# Designing a minibinder against ferredoxin

Target, ferredoxin: MSWINVAPYADIEGEETLPIEVDGQKICLYNLDGKVFATDNQCTHGDAALSDGLIQEGGLIECPLHEGTFDIRTGEAKGAPCTQDLRCHEIKVEGGVIYLRPAAR

Starting binder: SLPQRRAPKTLRLLALFDDDLAAIKDGRAREMVHATVKQILKLAIRGNMEVVNHYLARLKKLGYSDIAEKAERTIKRYIQ

All structures here are modeled, so every effect on binding is a prediction rather than a measurement.

## Q39Y/H54M/Y55I

What does Q39Y/H54M/Y55I do to the starting binder?

Computed binding goes down sharply, so the starting binder remains the working design. Originally, binder Gln39 hydrogen-bonds to the backbone of target Ser51, Asp52 and Gly53, His54 bonds to the backbone of target Pro64, and Tyr55 rests against target Leu54. The variant cannot be placed reliably, and no single replacement can be blamed.

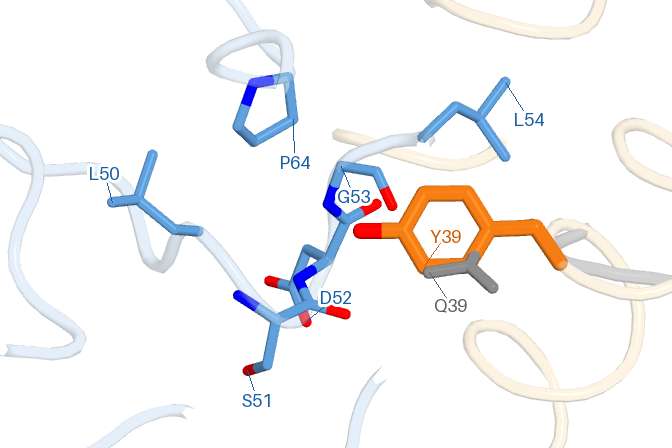
Q39Y overlaid on the earlier pose near target Ser51, Asp52 and Leu54, with the old side chain gray, the new one orange and target residues blue. Dashes in these pictures mark polar contacts in a single prediction; only those that persist from model to model count as bonds in the text.

## T36H

How does T36H, in the binder's second helix, fare?

Predicted binding is stronger. Thr36 only grazes target Leu54, whereas His36 settles against it, suggesting that the larger ring covers this hydrophobic strand residue better. His36 joins the working design.

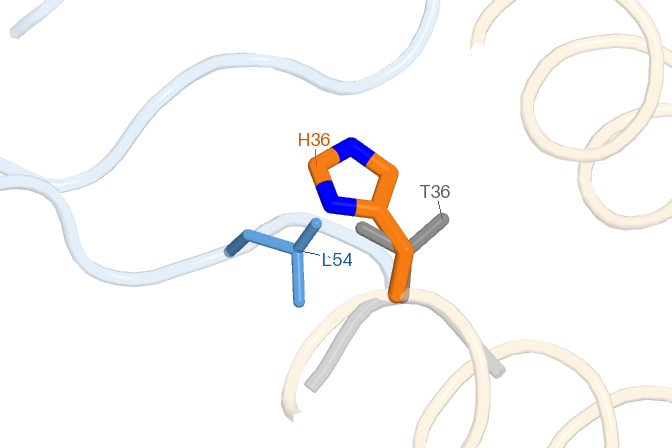
T36H beside target Leu54.

## L43F

What follows from L43F, farther along that helix?

The calculation strongly disfavors it. Binder Leu43 fits against target Asp52, while the Phe43 design has no dependable placement. The site may lack room for a rigid aromatic ring, and leucine stays.

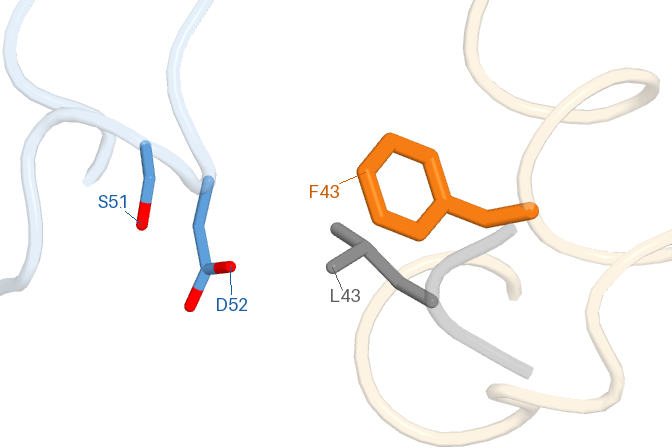
L43F near target Ser51 and Asp52.

## R28Y/K38Y/Y55S

How does R28Y/K38Y/Y55S compare with the working design?

Predicted binding is far weaker, and the set is dropped. It removes Arg28's salt bridge to target Glu57, Lys38's hydrogen bond to the target Gly14 backbone, and Tyr55's ring from target Leu54 and Pro64. Any of these could matter, and the new complex is too uncertain to interpret.

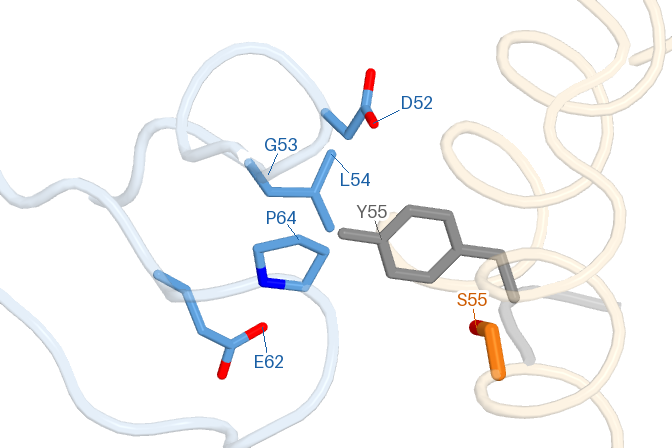
Y55S near target Leu54 and Pro64.

## R28K

What is the effect of R28K alone?

It is predicted to be neutral. Lysine, like arginine, reaches from the second helix to form a salt bridge with target Glu57, so either positive side chain seems to serve. The working design keeps Arg28.

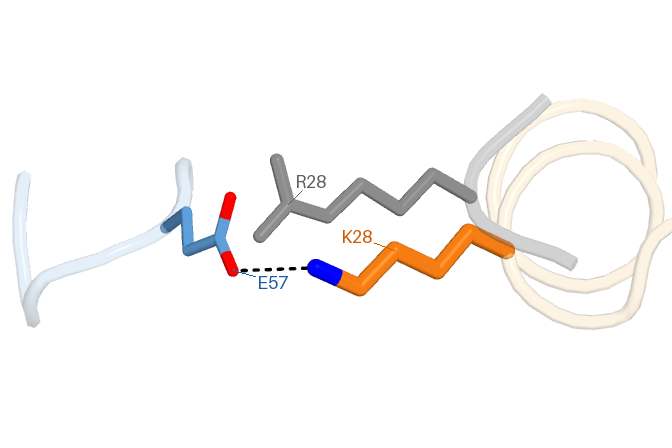
R28K beside target Glu57.

## N48T/H54F/Y55R

Where does N48T/H54F/Y55R take the binder?

Computed binding falls steeply, and none of these is kept. Beforehand, the binder's loop residue Asn48 hydrogen-bonds to target Asp52, and His54 to target Glu67 and the Pro64 backbone. Phenylalanine cannot supply such bonds, and arginine removes Tyr55's ring, but without a trustworthy model of the complex these explanations remain guesses.

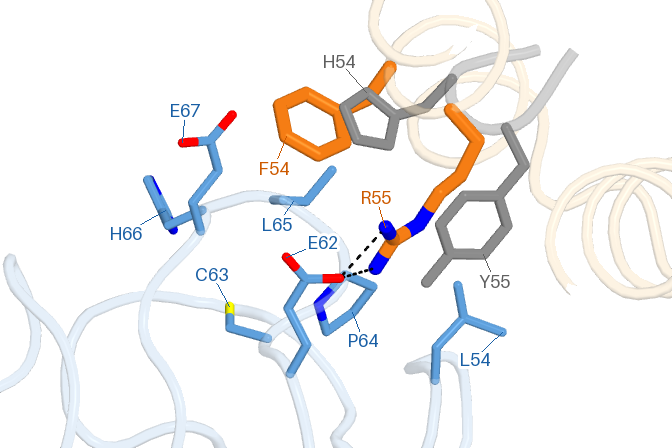
Y55R and H54F near target Leu54, Pro64 and Glu67.

## P3V/P8R/A35K

What happens with P3V/P8R/A35K?

The calculation favors it, and all three enter the working design. In the first helix, Val3 meets target Asp11, which Pro3 did not, and neighboring Gln4 gains a hydrogen bond to that aspartate. Arg8, like Pro8, makes no lasting contact.

In the second helix, Ala35 only brushed the target. Lys35 forms a salt bridge with target Glu16, lies along Leu54 and bonds to the Ile55 backbone, although binder Gln39 loses its bond to target Ser51. Lysine plausibly suits this mixed acidic and hydrophobic patch, but its contribution is not isolated.

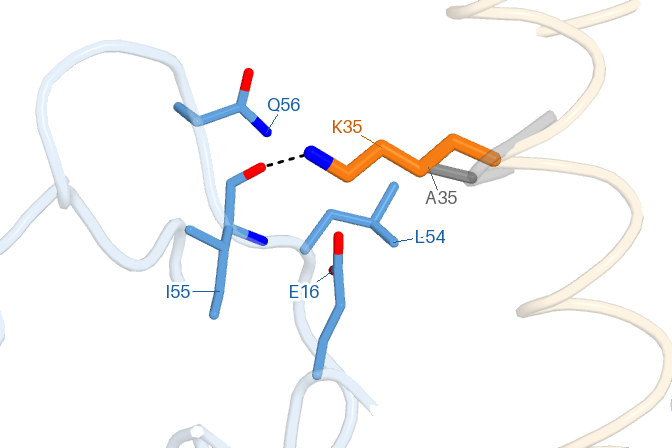
A35K among target Glu16, Leu54 and Ile55.

## N53E/A57K/R77K

How does the binder respond to N53E/A57K/R77K?

Computed binding holds about level. These positions in the third and fourth helices make no persistent target contact before or after, which probably explains the indifference. The working design is unchanged.

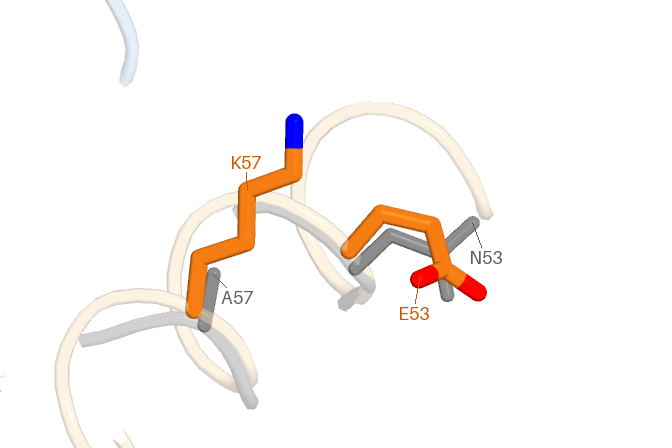
N53E and A57K, with no target residue close enough to draw.

## K76L

What does K76L do in the fourth helix?

The replacement is predicted to be neutral and is not adopted. Neither lysine nor leucine engages the target, so the added hydrophobic surface apparently finds no partner there.

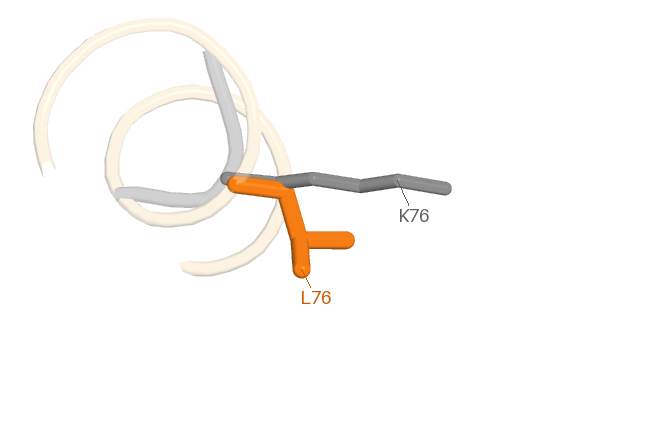
K76L, with no target residue nearby.

## H36T

What if H36T restores the original threonine?

Predicted binding is about the same. Contact with target Leu54 thins, binder Lys35 loses its bridge to target Glu16, and binder Glu50 and Val51 leave target Leu65. The contacts do not explain why this costs so little; histidine's earlier advantage may depend on the surrounding sequence. His36 is retained.

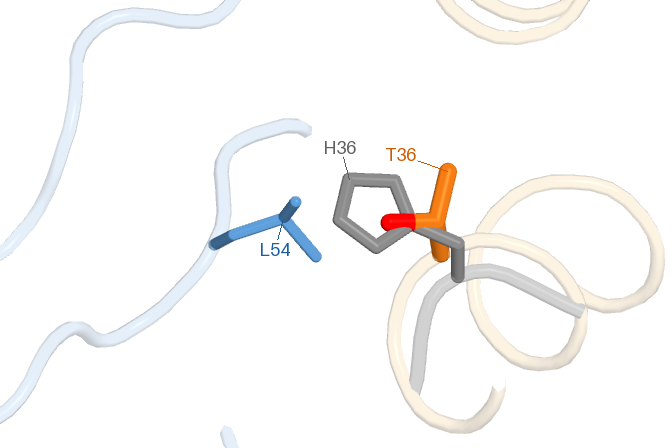
H36T beside target Leu54.

## R46I

How does R46I, in the second helix, turn out?

Computed binding hardly moves. Arg46 only skims target Pro19 in this model, and Ile46 has no stable contact, so there seems little to lose. Arginine stays.

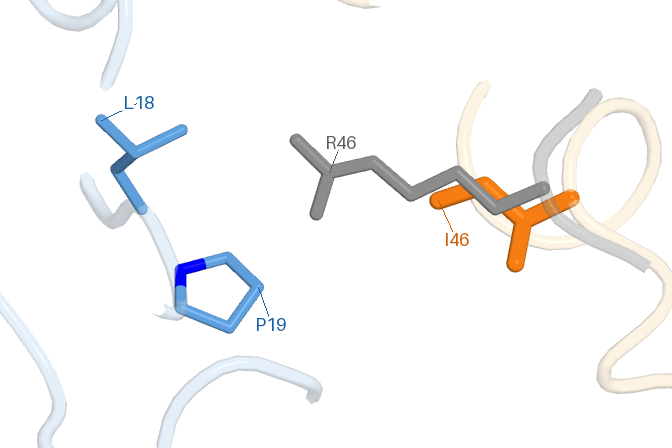
R46I near target Leu18 and Pro19.

## E69K

What comes of the charge reversal E69K?

The calculation shows no clear preference, and Glu69 remains. Neither side chain at this fourth-helix position holds a target contact, suggesting that positive charge needs a nearby partner to help.

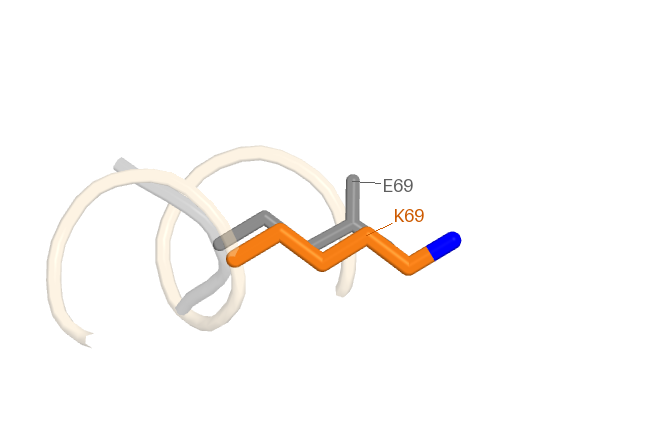
E69K, with no target residue in drawing range.

## A7M

What does A7M do in the first helix?

Computed binding goes up, and Met7 is carried forward. Ala7 scarcely reaches target Glu15, while the longer methionine lies against Glu16. Binder Ser1 also gains a hydrogen bond to target Asp11.

The binder's lysines rearrange too: Lys35 switches from target Glu16 to Glu15, Lys38 trades the Gly14 backbone for a bridge to Glu16, and Lys42 releases Glu15. The benefit may come from methionine's packing, these shifts, or both.

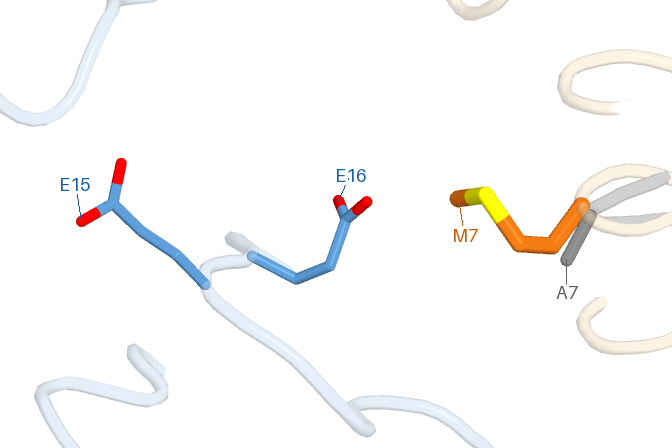
A7M beside target Glu15 and Glu16.

## S1Q/Q4I/M7H

How does S1Q/Q4I/M7H, at the binder's amino terminus, fare?

It is predicted to be highly deleterious and is discarded. Ser1 and Gln4 hydrogen-bonded to target Asp11, but Gln1 and Ile4 hold no contacts. His7 merely brushes target Glu15 in place of Met7's packing with Glu16, and binder Val3 leaves target Leu18. Together, the replacements appear to loosen the first helix from the target.

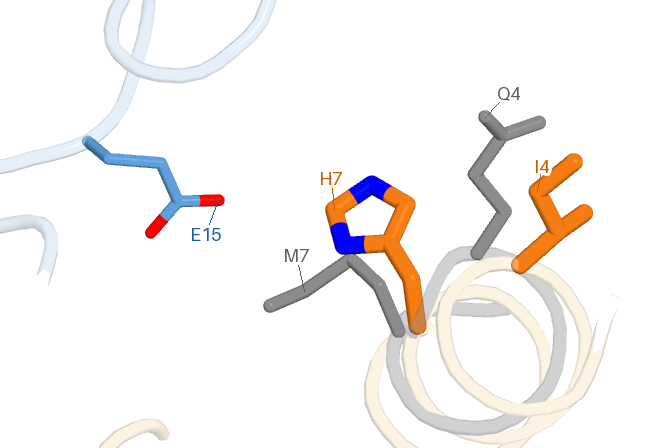
Q4I and M7H near target Glu15, with the old binder overlaid on the new pose.

## M7H/V51E/Y55F

What is the result of M7H/V51E/Y55F?

Predicted binding is much weaker, so the working design stands. His7 now hydrogen-bonds to target Glu15, and Phe55 keeps a ring against target Leu54. In the third helix, Glu51 occupies valine's place against target Asp52, Pro64 and Leu65, bringing negative charges together. Repulsion from Asp52 is a plausible cause, though the other replacements may contribute.

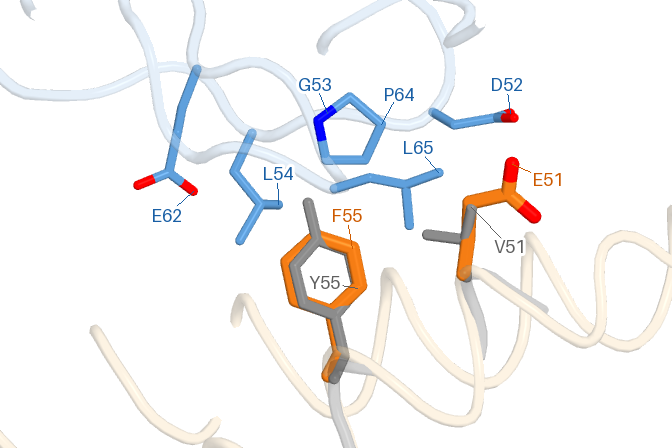
Y55F and V51E near target Asp52, Leu54, Pro64 and Leu65.

## Y55N

What does Y55N do by itself?

Computed binding goes down markedly. Tyr55 reaches from the third helix to target Leu54, whereas the small, polar asparagine makes no sustained contact. Tyrosine stays, and its bulky ring seems important, which may partly explain the earlier losses involving isoleucine, serine and arginine here.

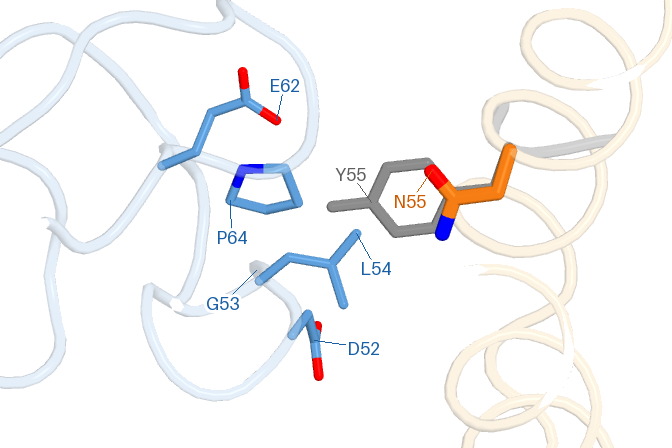
Y55N near target Asp52, Leu54 and Pro64.

## Q39M

How does Q39M, in the second helix, compare?

Predicted binding is essentially unchanged, and Gln39 is kept. Methionine gives up the bonds to the backbone of target Ser51, Asp52 and Gly53 but nestles against Asp52 and Leu54, while binder Tyr55 gains a bond to the Asp52 backbone. These gains may offset the loss.

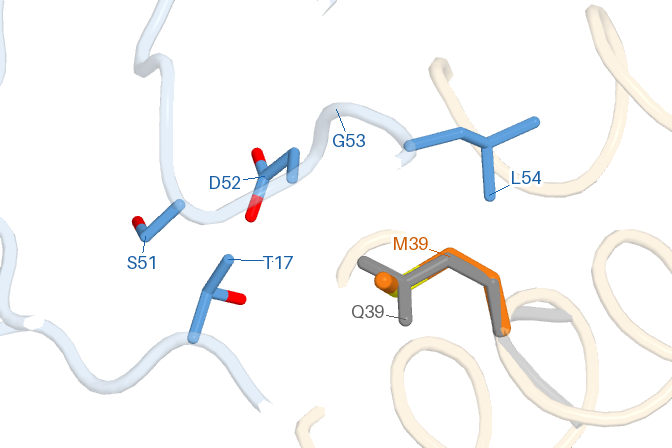
Q39M near target Ser51, Asp52, Gly53 and Leu54.

## K38P/R46I/A57K

What follows from K38P/R46I/A57K?

The calculation disfavors it, and it is set aside. Pro38 loses lysine's bridge to target Glu16 and may distort the second helix. Arg46 now lies against target Pro19 and bridges to Asp52; Ile46 does neither, so its earlier neutrality need not hold. Binder position 57 still makes no contact. The individual effects cannot be separated.

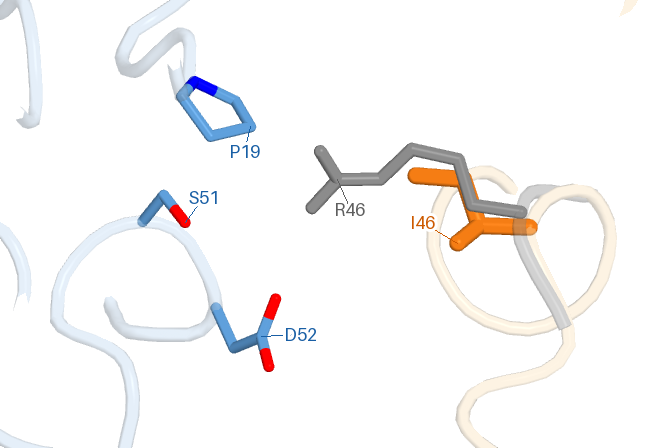
R46I near target Pro19, Ser51 and Asp52.

## What the predictions favor

The best design overall carries P3V/A7M/P8R/A35K/T36H, and its predicted binding is far stronger than the starting binder's.

Final binder: SLVQRRMRKTLRLLALFDDDLAAIKDGRAREMVHKHVKQILKLAIRGNMEVVNHYLARLKKLGYSDIAEKAERTIKRYIQ

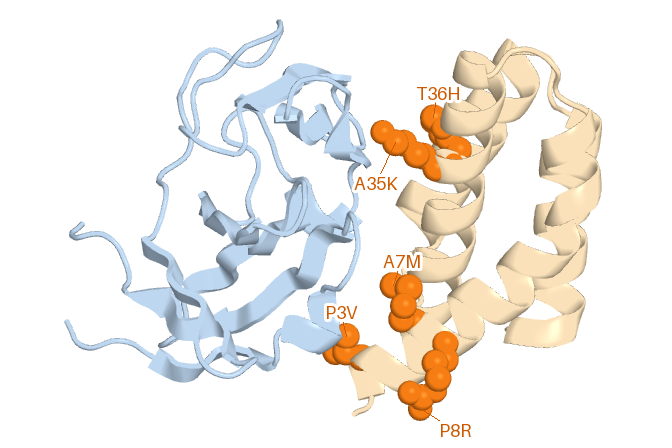
The final complex, with the target pale blue, the binder pale orange and side chains that differ from the start as orange spheres.

The predictions favor positive side chains placed directly against the target's acidic residues: binder Lys35, Lys38 and Lys42 at target Glu15 and Glu16, Arg46 at target Asp52, and Arg58 at target Glu62 and Glu67.

They also favor covering target Leu54 with the ring of binder Tyr55, supported by His36 and a flexible glutamine or methionine at position 39. Binder Leu43 and Val51 provide modestly sized nonpolar contacts around target Asp52, where Asn48 adds a hydrogen bond. At the binder's amino terminus, Ser1 and Gln4 bond to target Asp11, while nonpolar Val3 and Met7 extend the packing.

The calculations argue against phenylalanine at binder position 43 and a small polar residue at 55. On evidence from combined replacements only, they also discourage negative charge at 51, proline at 38 and removal of the amino-terminal contacts. The replacements tested only at sites away from the interface leave predicted binding about the same.